Nanobody edits at a helical surface of ribosome hibernation promoting factor

The binder, a 113-residue nanobody, covered a mostly helical surface of ribosome hibernation promoting factor from Planctomycetota, where tyrosines lay among acidic and basic side chains.

Target sequence: MQLNMTGRHIDISDAMRDYSQGKVDKLARYYDRITSVDVICEQEASRYRVEMVVRADHKHTFVAHVDASEFYEAVDLLVDKMGRQLTDHKDKVRNRKHSKTGLRMPEAE

Starting binder: EVQLVESGGGVVQPGGSLRLSCVASRIIFRLGDMAWYRQTPGNQRDWLATIFDNGKPFYADSVKGRFTVSRDNAKNTVYLQMNSLRPEDTALYYCRDSDRGYWGQGTLVTVSS

Computed backbone of the complex, before any changes:
Amino acid sequence: MQLNMTGRHIDISDAMRDYSQGKVDKLARYYDRITSVDVICEQEASRYRVEMVVRADHKHTFVAHVDASEFYEAVDLLVDKMGRQLTDHKDKVRNRKHSKTGLRMPEAE
Amino acid sequence: EVQLVESGGGVVQPGGSLRLSCVASRIIFRLGDMAWYRQTPGNQRDWLATIFDNGKPFYADSVKGRFTVSRDNAKNTVYLQMNSLRPEDTALYYCRDSDRGYWGQGTLVTVSS
């Protein structure tokens, strides 16, 4: 999954990129139509403000942000928040599909 | 109904070592990406380390080089090896399953002369 990271007042280390990529890759468990993710990190004193922008098929965009004392903690919280948004969106899309009649389902693997 | 159970806390002198363990209360529950936190009275929980289910570890700057997180997926167990302990490491230590948001009840570590 494509991840872009931007740091404001902070350099983004290889460890920060690796951690973020590992957590972002698990977003697909919530919704499989994600095309890209942007993570914007800003440090102010001893706090991190981290924003996540998830882009999906059909130009859908989801935004979340958190504040935390550690970057890695912020990413964990952010993935939790984003997972809830993606689950809610997936449920709305599935509900609209289930209202159609005459659904054809192939039996092949 | 699923609880995480930490063990291995205790009293140790400065410069000493302890190894904490974390398991799930139910054998069938597979641990996900796991994290260690600690908390002192009157403060928020501080993140210390995360280990992904593939074994890749990450550390807070305050413990890098002294603490090592590891896992044994065959035993469904996560460990925190703490070396060169200092009095400021005295805290209640928690494990957390980051995939599901479950917390343990904590194990107390006291570092004093």
């Amino acid at each position: 999954m494509q991840l872009n990271m931007t740091g404001r007042h902070i350099d983004i280390s290889d460890a920060m990129r690796d951690y973020s990529q590992g957590k972002v890759d698990k977003l697909a468990r919530y919704y499989d139509r994600i095309t890209s993710v942007d993570v914007i990190c800003e440090q102010e004193a001893s706090r991190y403000r981290v924003e996540m922008v998830v882009r999906a098929d059909h130009k859908h965009t989801f935004v979340a942000h958190v504040d935390a004392s550690e970057f890695y903690e912020a990413v964990d919280l952010l993935v939790d928040k984003m997972g809830r948004q993606l689950t809610d969106h997936k449920d709305k899309v599935r509900n609209r599909k289930h209202s159609k009649t005459g659904l054809r389902m192939p039996e092949a693997e | 109904e699923v609880q995480l159970v930490e063990s291995g806390g205790g009293v140790v002198q400065p410069g000493g070592s302890l190894r904490l363990s974390c398991v799930a209360s139910r054998i069938i529950f597979r641990l996900g990406d796991m994290a260690w936190y600690r908390q002192t009275p009157g403060n928020q929980r501080d993140w210390l380390a995360t280990i992904f289910d593939n074994g890749k570890p990450f550390y807070a700057d305050s413990v890098k080089g002294r603490f090592t997180v590891s896992r044994d997926n065959a035993k469904n167990t996560v460990y925190l090896q703490m070396n060169s302990l200092r009095p400021e490491d005295t805290a209640l230590y928690y494990c957390r399953d980051s995939d599901r948001g479950y917390w343990g009840q904590g194990t107390l570590v006291t570092v004093s002369s």

Numbering ran sequentially along each chain, without an antibody scheme. All structures and binding outcomes were predictions, with no measurements behind them. Each variant was made from and compared with the current lead, initially the starting binder, and edits were kept only where stated.

D33E/T50H/S98Y altered all three binding loops (CDRs). Binder D33 had formed salt bridges with target K23 and K26, T50 had hydrogen-bonded to target Y19, and S98 had grazed target K23, D76 and D80. In this variant, the predicted hold on the target was weaker. No reliable pose emerged, and no single edit could be blamed.

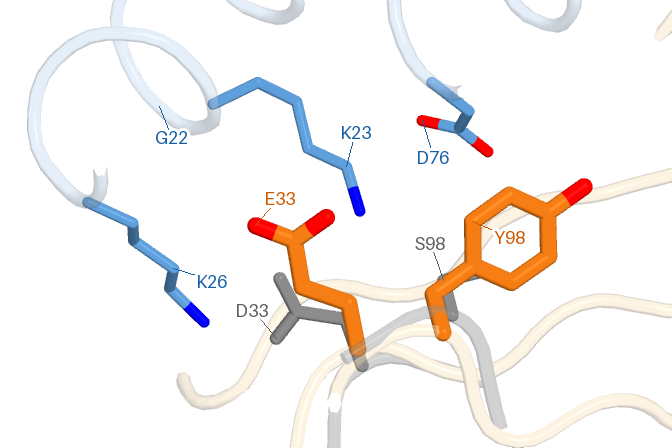
S98Y and D33E overlaid on the lead's pose, with old side chains gray, new ones orange and target G22, K23, K26 and D76 blue. These views use one predicted model apiece and draw its polar contacts as dashes; the text counts only contacts that most of the models share.

F52L/Y59K/S98D changed S98 and two CDR2 residues: F52, which lay against target Y19, G22 and K23, and Y59, which brushed target Y72. With these edits, the binder was expected to bind far less avidly. Its placement was uncertain, leaving the cause unresolved.

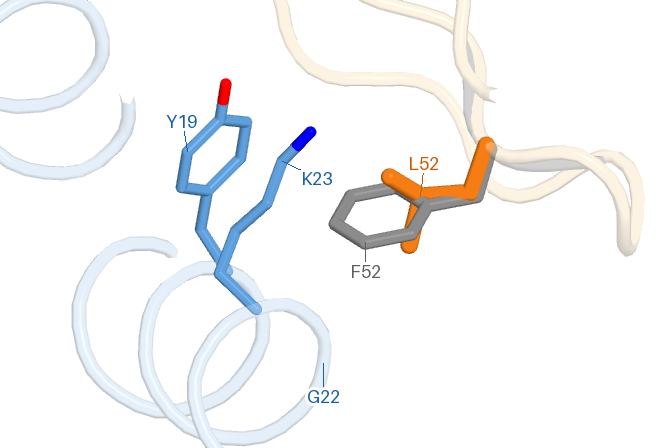
F52L overlaid on the lead's pose, beside target Y19, G22 and K23.

S98K alone replaced the CDR3 serine bordering target K23, D76 and D80. The binder ended up with far worse predicted binding. No dependable contacts were available, but lysine may have been too long here or repelled by target K23.

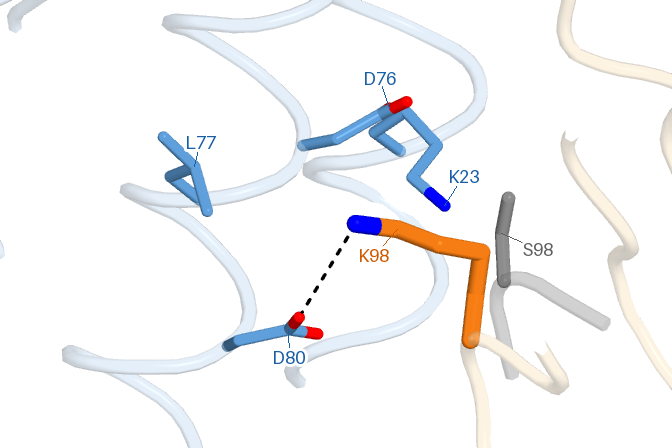
S98K with target K23, D76, L77 and D80.

F58M/S98E/D99Y edited S98 along with F58, which covered target A15, D18, Y19 and Y72, and D99, which formed salt bridges with target K26 and R29. According to the model, the combination likely diminished binding greatly. Without a settled pose, the contacts offered no explanation.

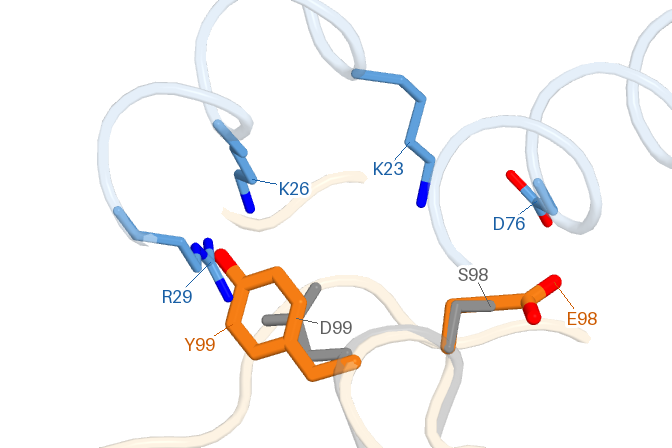
D99Y and S98E overlaid on the lead's pose, near target K23, K26, R29 and D76.

F58Y added a hydroxyl to the CDR2 ring resting on target A15, D18, Y19 and Y72. Relative to the current lead, computed affinity was neither clearly raised nor lowered. The tyrosine packed only against target Y19, suggesting that the other contacts contributed little.

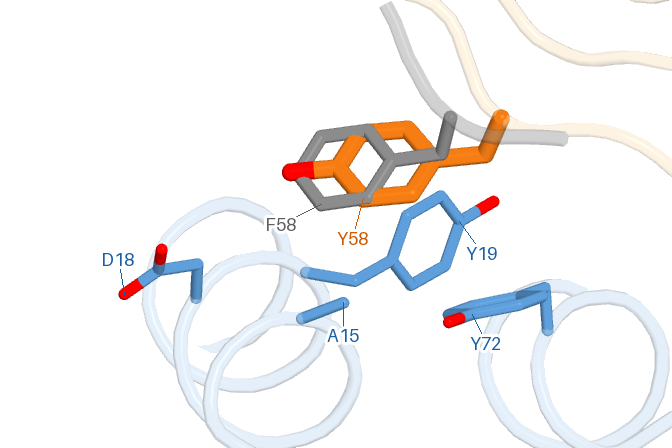
F58Y with target A15, D18, Y19 and Y72.

T50V/F52I/D99E removed the hydroxyl bonded to target Y19, replaced the ring over Y19, G22 and K23, and lengthened the acid paired with K26 and R29. The predicted outcome was a loss of affinity. The binder could not be placed reliably, and the three effects were inseparable.

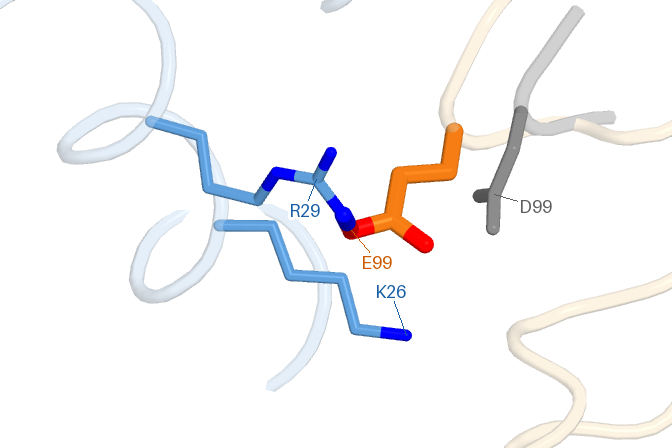
D99E with target K26 and R29.

D33G/F58I/S98G removed the acid bridging target K23 and K26, the ring contacting Y19 and Y72, and the lightly engaged CDR3 serine. This variant's modelled hold was much weaker. Its pose was unresolved; lost salt bridges or more flexible loops may have contributed.

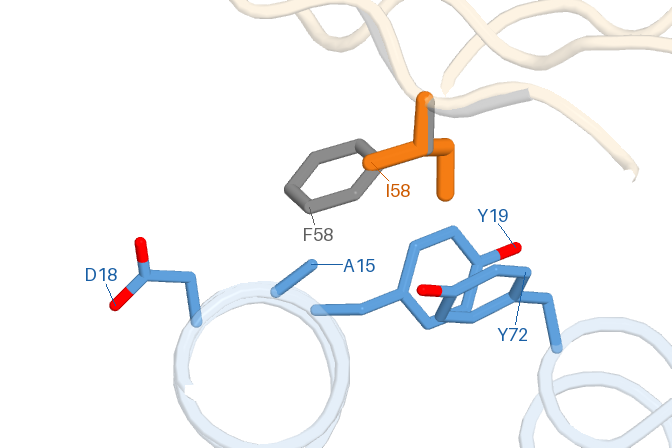
F58I overlaid on the lead's pose, with target A15, D18, Y19 and Y72.

K56I/P57T/F58A rewrote a stretch of CDR2. K56 had formed a salt bridge with target D18, P57 had made no steady contact, and F58 had covered the patch around target Y19. With these edits, the binder was predicted to bind far less avidly. No trustworthy pose resulted, although losing proline could have changed the loop's shape.

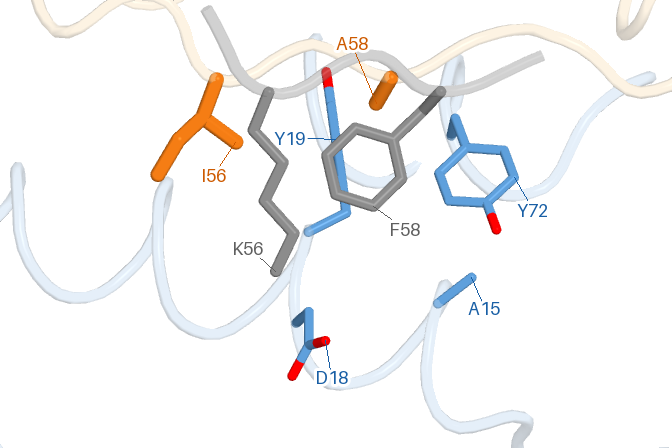
F58A and K56I with target A15, D18, Y19 and Y72.

F52W enlarged the ring lying on target Y19, G22 and K23. The binder ended up binding worse in the prediction. New contacts could not be assigned, but tryptophan may have been too bulky against this helix.

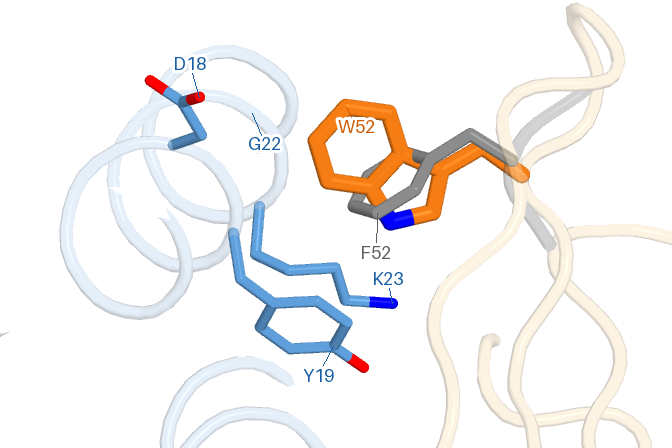
F52W with target D18, Y19, G22 and K23.

F52S put a small polar residue over the same three target residues. The model indicated that it likely diminished binding. The pose was again uncertain; serine presumably offered too little nonpolar surface to cover the helix around target G22.

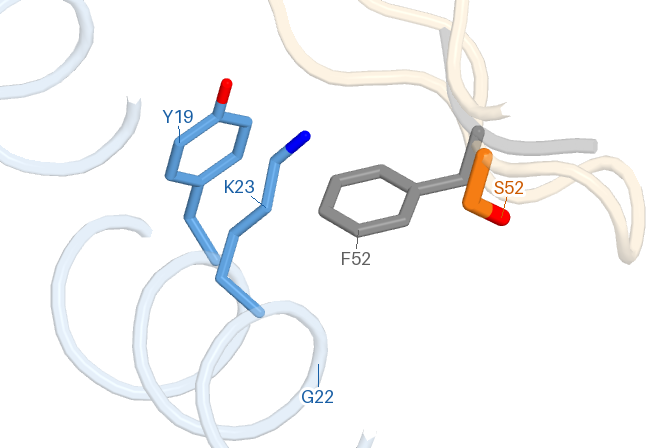
F52S with target Y19, G22 and K23.

D99Y alone replaced the CDR3 acid paired with target K26 and R29. Predicted affinity stayed about level with the current lead's. The tyrosine lay against target R29 and Y30 and made a backbone hydrogen bond with Y30, which plausibly offset the lost salt bridges.

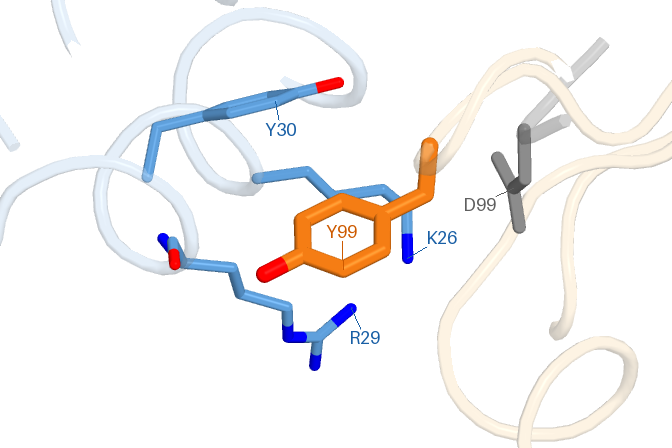
D99Y with target K26, R29 and Y30.

F58A alone removed the ring contacting target A15, D18, Y19 and Y72. The predicted outcome was a gain of affinity, and this variant became the current lead. A58 only grazed target Y19, and the pose shifted. Binder Y37 gained a hydrogen bond to target E70, D53 gained a salt bridge with target R29, and framework W47 exchanged target E70 for Y19. The bonds from binder T50 to target Y19 and from binder K56 to target D18 were lost. Removing the ring may have let the binder settle more favorably.

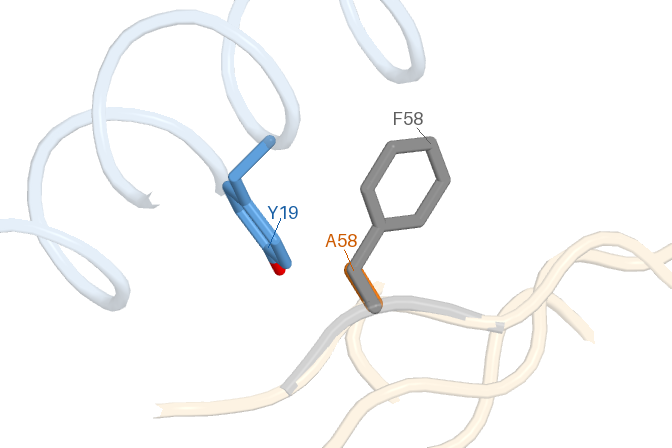
F58A beside target Y19, with the previous binder overlaid on the new pose.

F29S/F52L/K56I changed F52, still lying on target Y19, G22 and K23, and two residues without steady contacts in this lead, F29 in CDR1 and K56. The variant's predicted hold was much stronger, and it became the current lead, retaining F58A. L52 kept the ring's partners, while I56 packed against target D18 and Y19. As the pose shifted again, binder T50 hydrogen-bonded to target D76, and W47 left target Y19 for E70 and E73. Binder Y37 lost its bond to target E70, and D33 its packing against target K26. Aliphatic side chains may have fitted well around Y19, but no edit was isolated. F52L and K56I had each appeared in a losing combination, so the accompanying residues probably mattered.

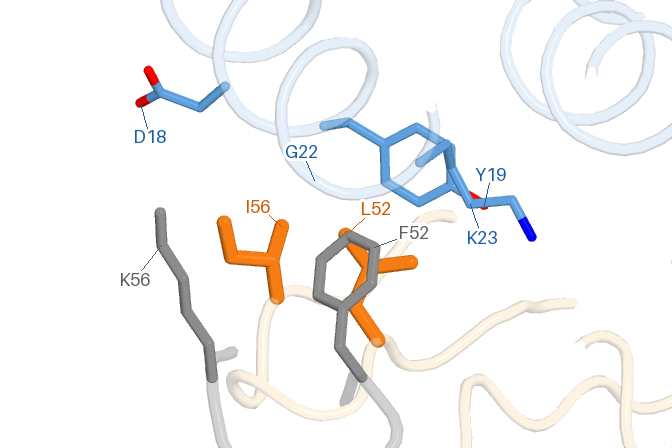
F52L and K56I with target D18, Y19, G22 and K23.

G32Q added a side chain where a CDR1 glycine had skimmed target K26. With it, the binder was expected to bind much as before. Q32 hydrogen-bonded to target R29, but binder D99 lost its salt bridge with K26 and its packing against R29, apparently an even exchange.

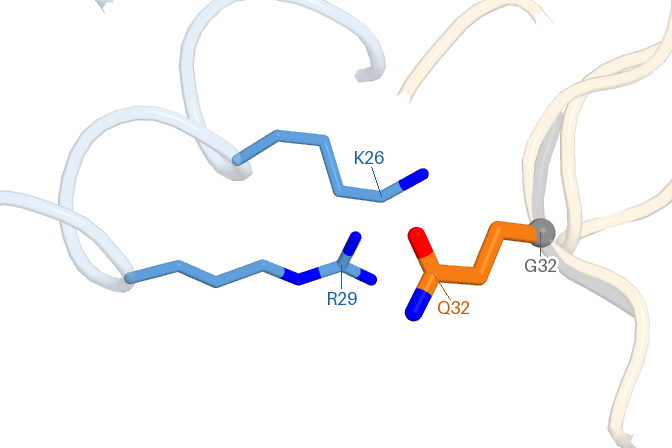
G32Q with target K26 and R29.

L52P/I56V/Y59H altered the two aliphatic residues covering target D18, Y19, G22 and K23, plus Y59, which lightly touched target E70 and Y72. The binder ended up with much worse computed binding. No reliable pose was found; proline may have distorted CDR2, though it was not tested alone.

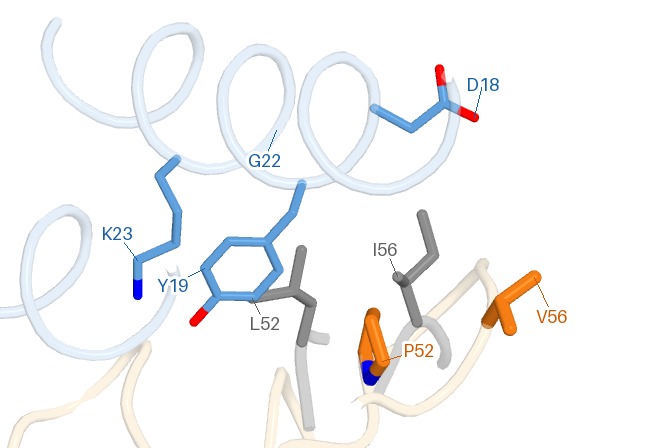
L52P and I56V with target D18, Y19, G22 and K23.

T50V swapped hydroxyl for methyl on the CDR2 residue that touched target Y19 and hydrogen-bonded to D76. By the model's account, this likely diminished binding sharply. Valine kept only the Y19 contact, and binder D99 stopped packing against target R29. Because valine and threonine are similar in shape, the missing hydrogen bond was the probable cause.

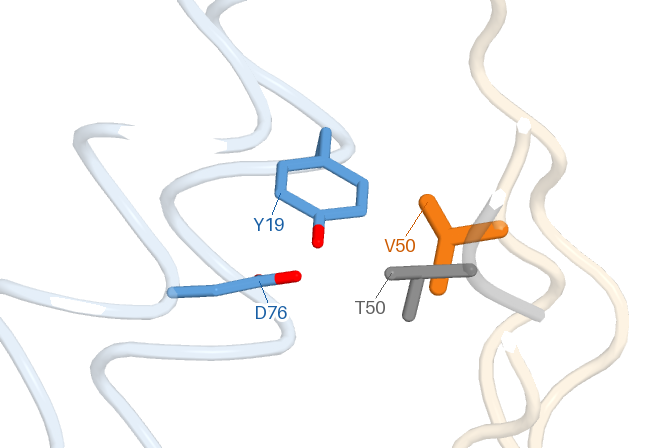
T50V with target Y19 and D76.

T50K replaced the same threonine, between target Y19 and D76, with a long cationic residue. Relative to the current lead, predicted affinity was greatly lowered. Lysine formed a salt bridge with target D76 and lay against Y19 and Y72, but the pose shifted. Framework W47 lost target E73, and D61 lost both a backbone hydrogen bond and a like-charge contact with target E70. The salt bridge apparently could not compensate for accommodating the longer chain.

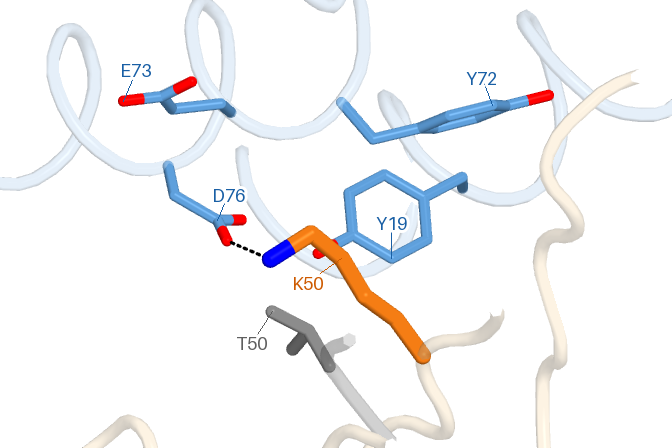
T50K with target Y19, Y72, E73 and D76.

The best design overall carried F29S/F52L/K56I/F58A. Its interface was modelled with confidence, and it was predicted to bind far better than the starting binder.

Final sequence: EVQLVESGGGVVQPGGSLRLSCVASRIISRLGDMAWYRQTPGNQRDWLATILDNGIPAYADSVKGRFTVSRDNAKNTVYLQMNSLRPEDTALYYCRDSDRGYWGQGTLVTVSS

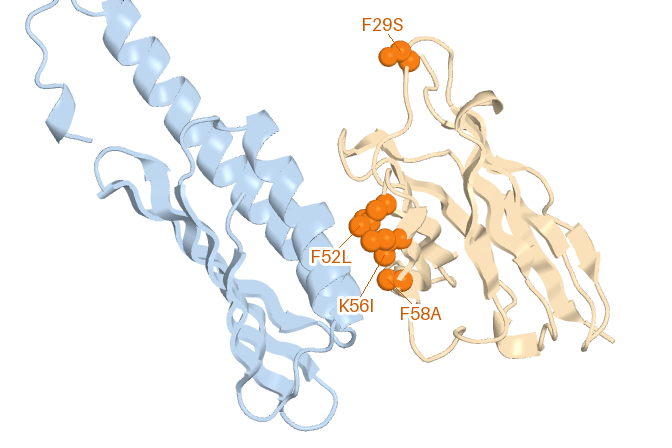
The final complex, with the target pale blue, the binder pale orange and side chains differing from the start as orange spheres.

The predictions favored a compact, nonpolar CDR2 surface around target Y19, with alanine at binder position 58 and, as part of a combination, leucine at 52 and isoleucine at 56. Position 50 was best served by threonine, short and able to hydrogen-bond to target D76. Around this core, binder D33, D53 and D99 met the basic patch of target K23, K26 and R29, although tyrosine was tolerated at 99 in the starting binder. Binder R96 paired with target D80, and framework W47, A60 and D61 together covered target E70, Y72 and E73.

The predictions disfavored valine or lysine at binder position 50, tryptophan or serine at 52, and lysine at 98. Every variant that replaced S98 fared worse, though most carried other edits. An added hydrogen bond or salt bridge was not enough by itself to improve predicted binding, and had to be weighed against the contacts lost elsewhere.